Designing an antibody Fv against RsfS

A helical phenylalanine, flanked by acidic side chains, marks this site on the bacterial ribosomal silencing factor RsfS. All structures and binding effects described here are predicted, not measured.

Target sequence: MTPMEKARLCLATILERKAVDPVLLHVEGLTTVADYFLITGGNSTRQVQAISRHLQRTLKDKGVKAYGVEGEQEGRWVLLDYGEVVIHVFYQPVREFYDLEGLWVEAPEVSLET

Starting Fv: VH: QVQLQESGPGLVKPSETLSLTCTVSGFSVDDYLLHWVRQAPGKGLEWLGVIGPEGLTNYNTPFTSRLTISVDTSKNQFSLKLSSVTAADTAVYYCARQENRYLDHWGQGTLVTVSS VL: EIVLTQSPDFQSVTPKEKVTITCRASQSIRKKLHWYQQKPDQSPKLLIKHASERVSGIPSRFSGSGSGTDFTLTINSLEAEDAATYYCQQYYLGMVTFGQGTKLEIK

The two are predicted to dock like this:
């Protein structure tokens, strides 16, 4: 599975739980952390948790395991590390406040159309 | 209906603390970023600061030493305190709600005059 | 800090004319630029979000365009009620900046 294929699988999966306004950033060459950041949110902490759990279950069923998951218990800012793809699922007000997308304004946005 | 309403004293003496409250309805203060913006007579809009989740704040640089924004979830209110005021702090003060990086709802504004 | 510079500061206009107001950002903000109308003795009112998206209830004579650093607000057939001050605004890393404003008056 290529990094892009993994990123699009993550995108499709979070949308099954109505993830809010997802943004996929190509960060290869800008950081060594990952090739892609997928940034999205939920309208409640429970929705954020639901998105995170659904993502993990779906990817596990396809043989893709997370290297780490942080913040899921609180549901305010969940980080899911899948190696080449790092997913951030925020409670929307927390997303707005930190503006993680603003830190990566130079990263190309990947078209969400397949 | 989403509404924001500023309240507080319209007259404040120099060197004292300006204190305003914004009462909101139609949404919870916990669910949005909330701003204070002011406008001196005949002048443009000047952003003061924002309060977000868990009481996190950012203040405009000139105000960092004098400004406090806080939230009272139980009353569904947020407030502004500006210490050591001068005549230069005379303005109409607005509270506003943020959605998707824009300020979608504003209060009607309240004039605060700093005068002896 | 991102500085927003509007042009012109003031314009005297005739009804039915096309009016263009510009806003320039000191660095790229993609399409994250918003426009407000403020009539005398009123609070600001959001007109255009994300450079070009008209807010529900705003007349179609208002349009926005631009990306990166250069943005425009256009009023295609000015009405007398459009006499107001117009502001651009952006949000970046928890900080808000307004342009200095453009005042439109009817001749």

Numbering is sequential along each chain. Binder residues carry the prefix VH or VL, while unprefixed residues, such as that phenylalanine, F97, belong to the target. Each mutant is made from the baseline, the best design so far, and compared with it.

1. Q: Weaker or stronger: the binder with VH L56I? A: Weaker, by prediction. In CDR-H2, leucine rests against F97 and Y98, whereas isoleucine reaches only F97. Both are hydrophobic, so branching nearer the backbone probably makes a poorer fit.

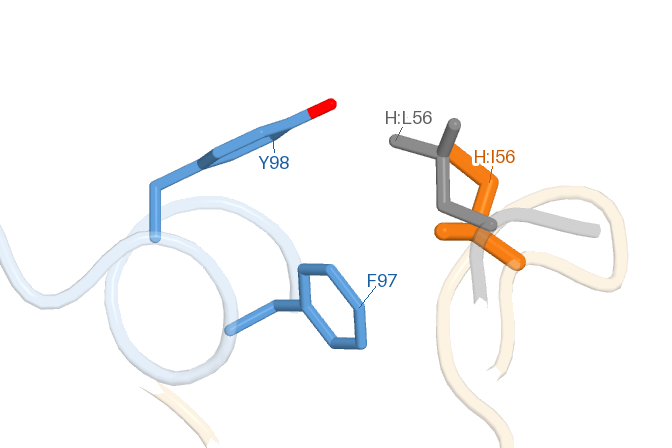
VH L56I, with the old side chain gray, the new one orange and target F97 and Y98 blue. The close-ups each come from a single predicted structure, whose polar contacts are dashed; the text counts only contacts that most of the models share.

2. Q: Is the mutant with VH Y32F and VH V50Y an improvement over the baseline? A: No, it is a predicted step backward. VH position 32 only grazes P93 either way. VH Y50 gains packing against F97, but VH N58 loses F97, VH L56 loses Y98 and VL Y91 loses its hydrogen bond to the F97 backbone. The added ring may crowd its neighbours.

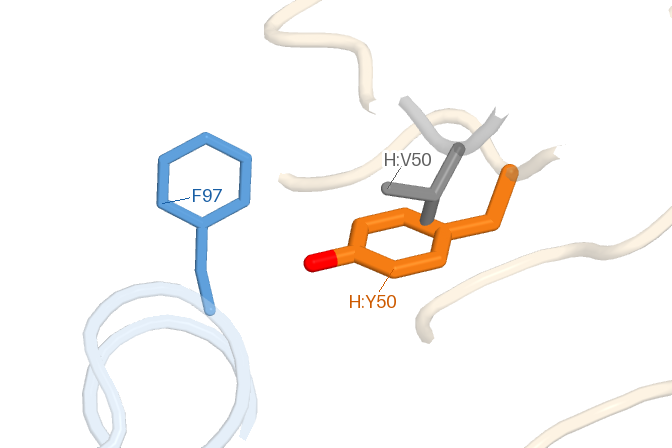
VH V50Y beside target F97.

3. Q: Would the VH R101Y mutant bind less well than the baseline? A: No, it is expected to bind better, and becomes the baseline. This CDR-H3 arginine forms salt bridges with D99 and E101 and a backbone hydrogen bond to E96. Tyrosine instead lies against E96, while VL K32 picks up a salt bridge to D99. Ring packing, with lysine supplying the charge, seems the better arrangement.

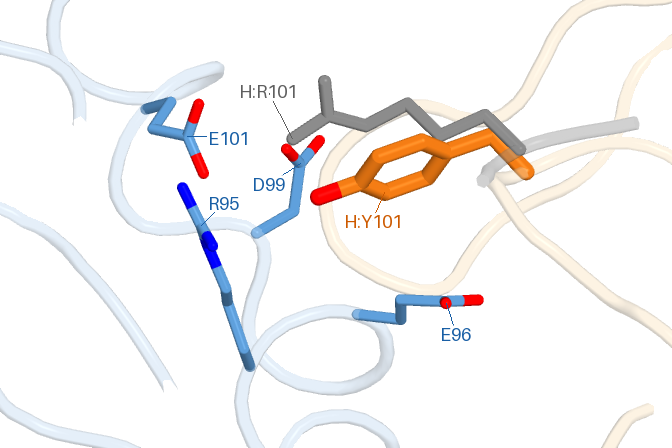
VH R101Y among target R95, E96, D99 and E101.

4. Q: Is the VH D30G mutant worse at binding than the baseline? A: No, it is computed to be equivalent, and is not kept. Both residues merely brush target Y91, so there is apparently little to lose.

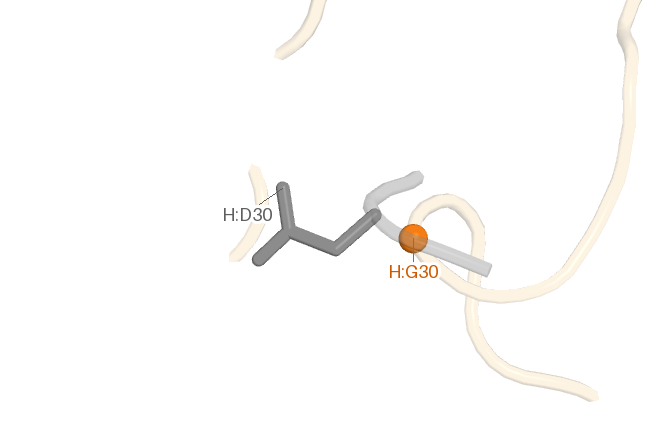
VH D30G, with no target residue near enough to draw.

5. Q: If built, would a mutant with VH L56Y, VH Y101F and VL Y91R beat the baseline? A: Probably not; it is predicted to fall far short. VH Y56 misses Y98, and VL R91 keeps its hydrogen bonds to the target backbone but loses the ring's packing. VH F101 touches D99 as well as E96, yet hydrogen bonds from VH D31 to target Y91 and from VH Q98 to E96 disappear. No single swap can be blamed.

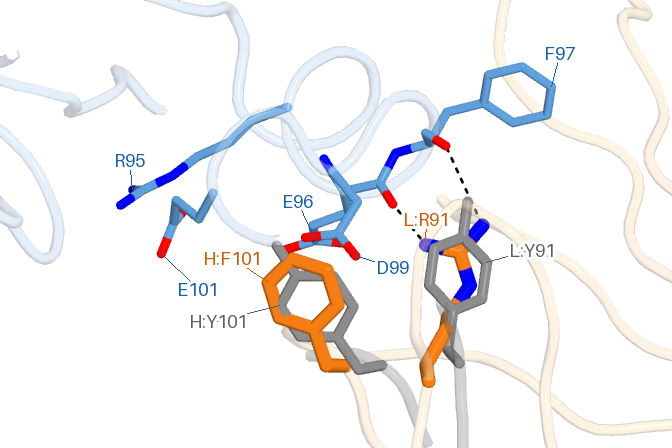
VL Y91R and VH Y101F near target E96, F97, D99 and E101.

6. Q: Which way does affinity move with VH T57L, VH E99R and VH N100S? A: Upward, as modelled, and all three join the baseline. VH positions 57 and 99 remain peripheral, and VH S100 keeps the backbone hydrogen bond to E96. Elsewhere, VH L56 gains contact with V94. Trading glutamate for arginine may suit this acidic patch, but the contacts offer no clear explanation.

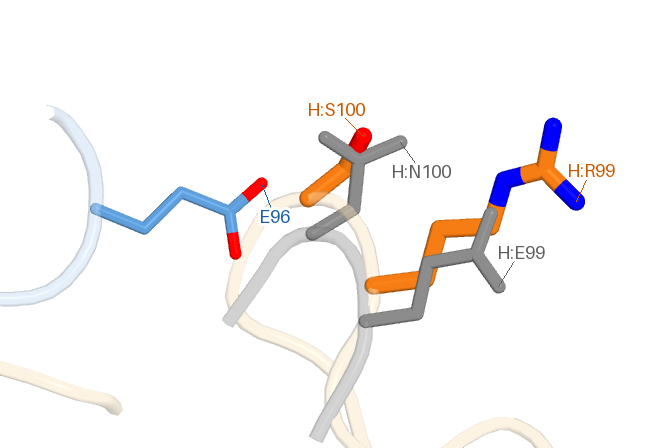
VH N100S and VH E99R near target E96.

7. Q: Weaker or stronger: the binder with VL Y91S and VL Y92H? A: Stronger, by prediction, so both are carried forward. In CDR-L3, VL H92 meets G102 as tyrosine does. VL S91 only skims D99, giving up packing against E96, F97 and D99 and hydrogen bonds to the E96 and F97 backbone. These losses leave the gain unexplained.

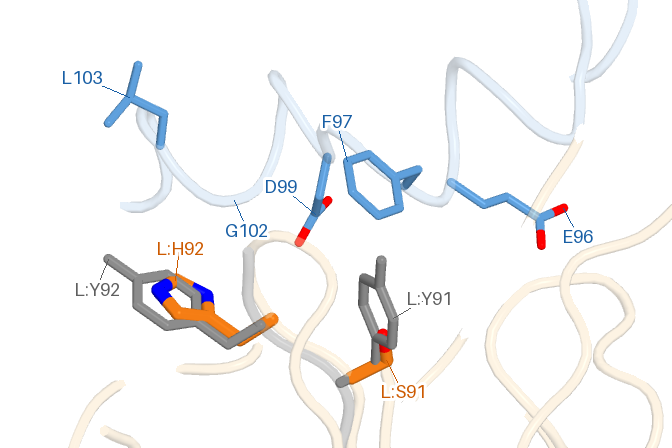
VL Y91S and VL Y92H with target E96, F97, D99 and G102.

8. Q: Does the mutant with VH L56R, VH Y101V and VL L93F improve on the baseline? A: No, it is a large predicted step backward. In the baseline, VH L56 covers V94, F97 and Y98, VH Y101 engages E96, D99 and E101, and VL L93 sits against D99 and L103. The mutant cannot be placed reliably on the target, so its contacts and each swap's share of the loss are unknown.

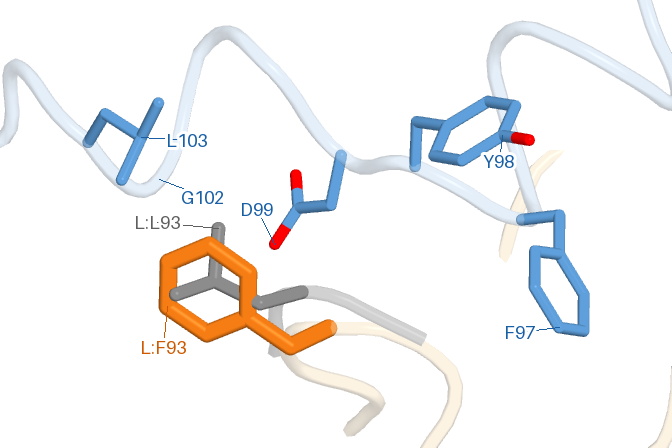
VL L93F with target F97, D99, G102 and L103.

9. Q: Would the VL G94I mutant bind less well than the baseline? A: Yes, less well in the model. Glycine makes a backbone-to-backbone hydrogen bond with F97, which isoleucine exchanges for packing. Its branched bulk may keep the two backbones from pairing.

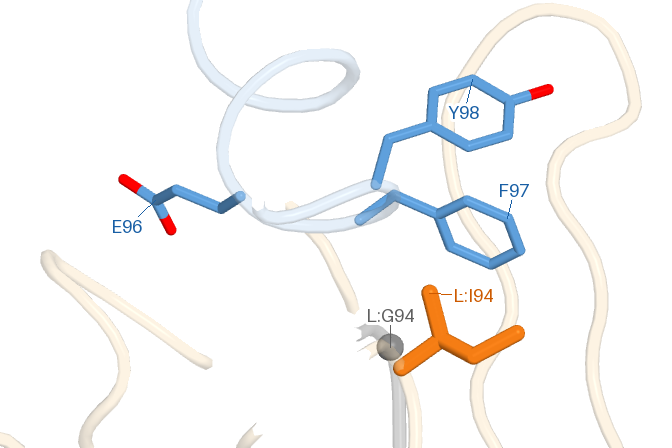
VL G94I beside target E96, F97 and Y98.

10. Q: Is the VH L56M mutant a worse binder than the baseline? A: No, it is predicted to be equivalent, and leucine stays. Methionine holds V94 and F97 but lets go of Y98. Its flexible, nonpolar chain appears to cover enough of the patch.

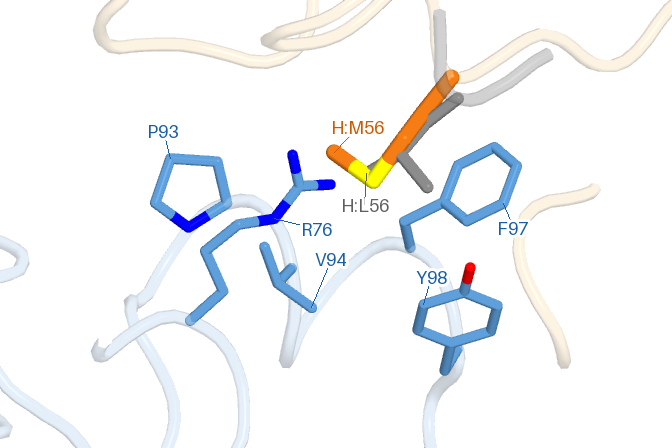
VH L56M near target V94, F97 and Y98.

11. Q: If built, would a mutant with VH E54T and VL R30K beat the baseline? A: Probably not; it is expected to fall short. VH T54 still touches R76 but cannot form the salt bridge. VL R30 pairs with E109 and hydrogen-bonds to the backbone of W104, V105 and A107; of these bonds, lysine retains only the one to W104. Losses at either position could be responsible.

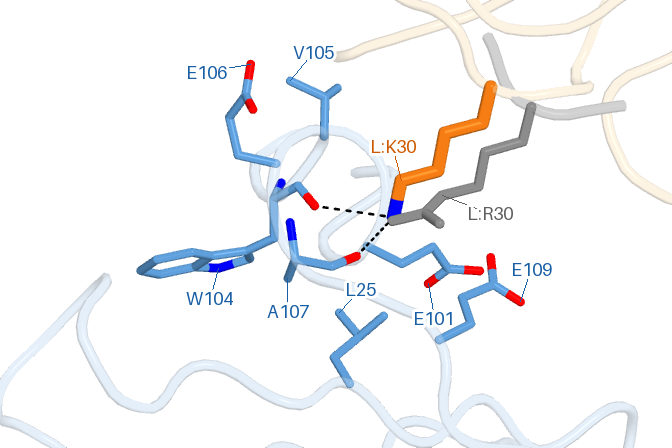
VL R30K with target W104, V105, A107 and E109.

12. Q: Which way does affinity move with VH P53M? A: Nowhere; the computed affinity stays put, as does the baseline. Proline contacts target Y91 and P93. Methionine exchanges P93 for R76, while VH E54 loses its packing against R76, which looks like an even trade.

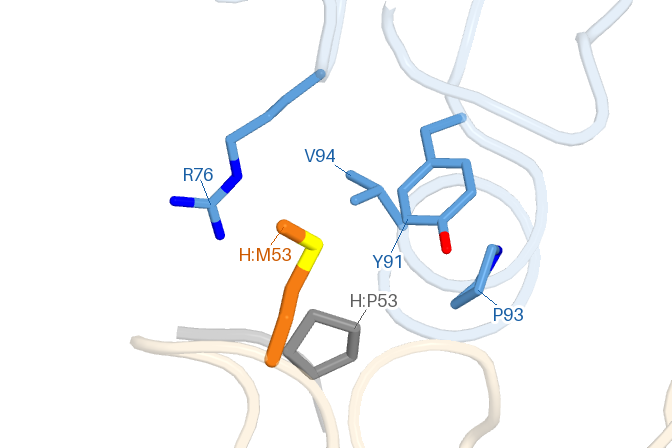
VH P53M among target R76, Y91, P93 and V94.

13. Q: Weaker or stronger: the binder with VH Y101S? A: Far weaker, by prediction. The baseline tyrosine lies against E96 and D99 and hydrogen-bonds to E101, with its backbone bonded to E96. Serine makes no lasting contact, and VH D31, VH Q98 and VL L93 also lose hydrogen bonds. A large side chain here may steady the surrounding interface.

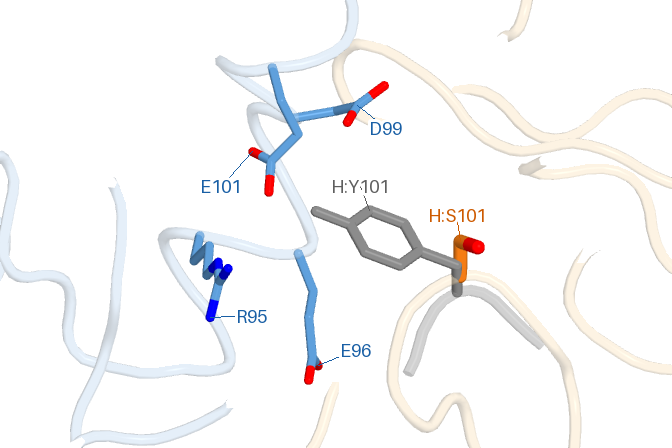
VH Y101S with target R95, E96, D99 and E101.

14. Q: Is the VH Y101R mutant an improvement over the baseline? A: No, it is a modelled step backward. Arginine touches D99 and restores salt bridges to D99 and E101, but loses tyrosine's hold on E96, and VH V50 slips off F97. As in mutant 3, matching the charge seems to matter less than fitting a ring against E96.

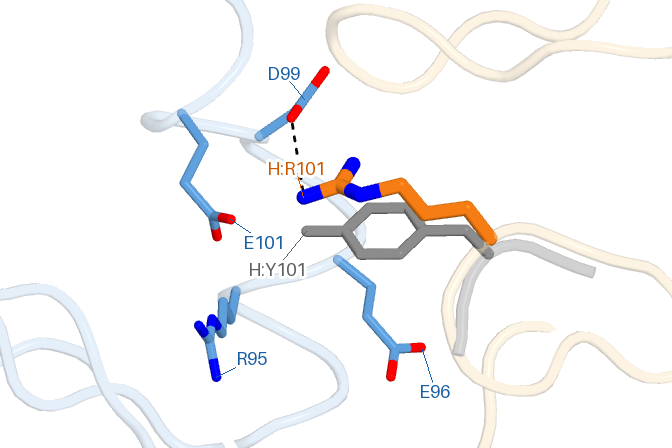
VH Y101R with target R95, E96, D99 and E101.

15. Q: Would a mutant with VH Y32H and VL R30K bind less well than the baseline? A: Yes, it is predicted to. VH H32 loses a faint contact with P93. VL K30 bonds to the W104 and A107 backbone but lacks arginine's V105 hydrogen bond and E109 salt bridge. VH D31, VH Q98 and VL L93 lose hydrogen bonds too. Together with mutant 11, this casts suspicion on lysine, although neither mutant isolates it.

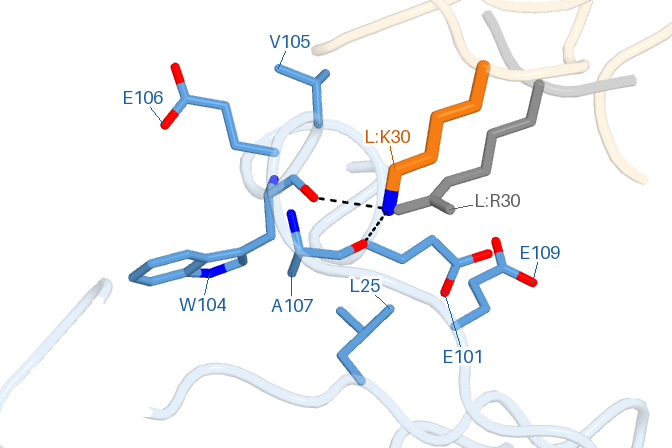
VL R30K beside target W104, V105, A107 and E109.

16. Q: Is the VL G94S mutant worse at binding than the baseline? A: No, it is equivalent in the model, and glycine stays. Serine preserves the backbone hydrogen bond with F97 and adds packing there, while VH V50 loses its F97 contact. Unlike isoleucine, it seems small enough to let the backbones meet.

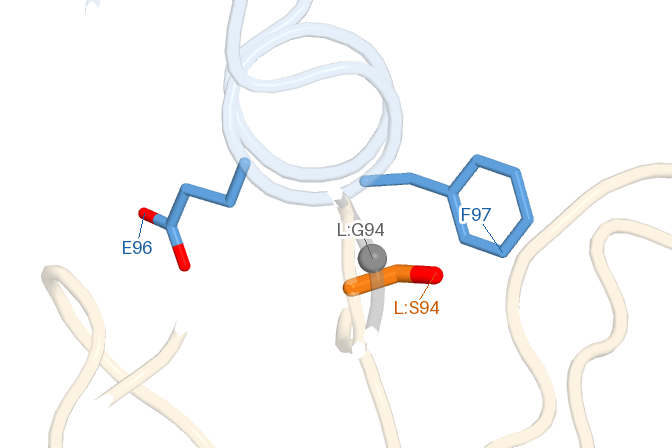
VL G94S beside target E96 and F97.

The best design is mutant 7, which carries VH T57L, VH E99R, VH N100S, VH R101Y, VL Y91S and VL Y92H. It is predicted to bind far better than the starting Fv, and its interface is modelled with confidence.

Final Fv: VH: QVQLQESGPGLVKPSETLSLTCTVSGFSVDDYLLHWVRQAPGKGLEWLGVIGPEGLLNYNTPFTSRLTISVDTSKNQFSLKLSSVTAADTAVYYCARQRSYYLDHWGQGTLVTVSS VL: EIVLTQSPDFQSVTPKEKVTITCRASQSIRKKLHWYQQKPDQSPKLLIKHASERVSGIPSRFSGSGSGTDFTLTINSLEAEDAATYYCQQSHLGMVTFGQGTKLEIK

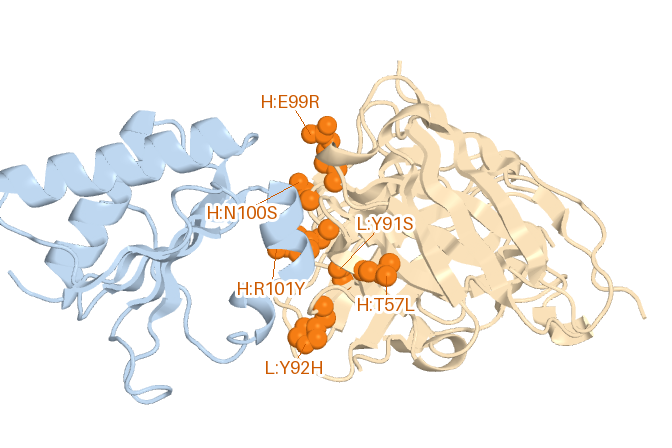
The final complex, with the target pale blue, the binder pale orange and side chains that differ from the start as orange spheres.

Against the acidic patch of E96, D99 and E101, the predictions favor tyrosine at VH 101, offering both a ring and a hydroxyl, with VL K32 supplying positive charge nearby. Around F97 and its hydrophobic neighbours, they favor leucine or methionine at VH 56, supported by VH L33 and a compact VH V50. VL 94 is best kept small, as glycine or serine, so that its backbone can pair with F97.

At the edges, they appear to favor arginine at VL 30, spanning the target loop from W104 to E109, and glutamate at VH 54, facing R76, though that evidence comes from combined swaps. The gains at VH 57, 99 and 100 and at VL 91 and 92 are likewise supported only as sets. VH 30 and VH 53 tolerate the swaps tried. The predictions argue against serine or arginine at VH 101, isoleucine at VH 56 or VL 94 and, less certainly, a bulky ring at VH 50.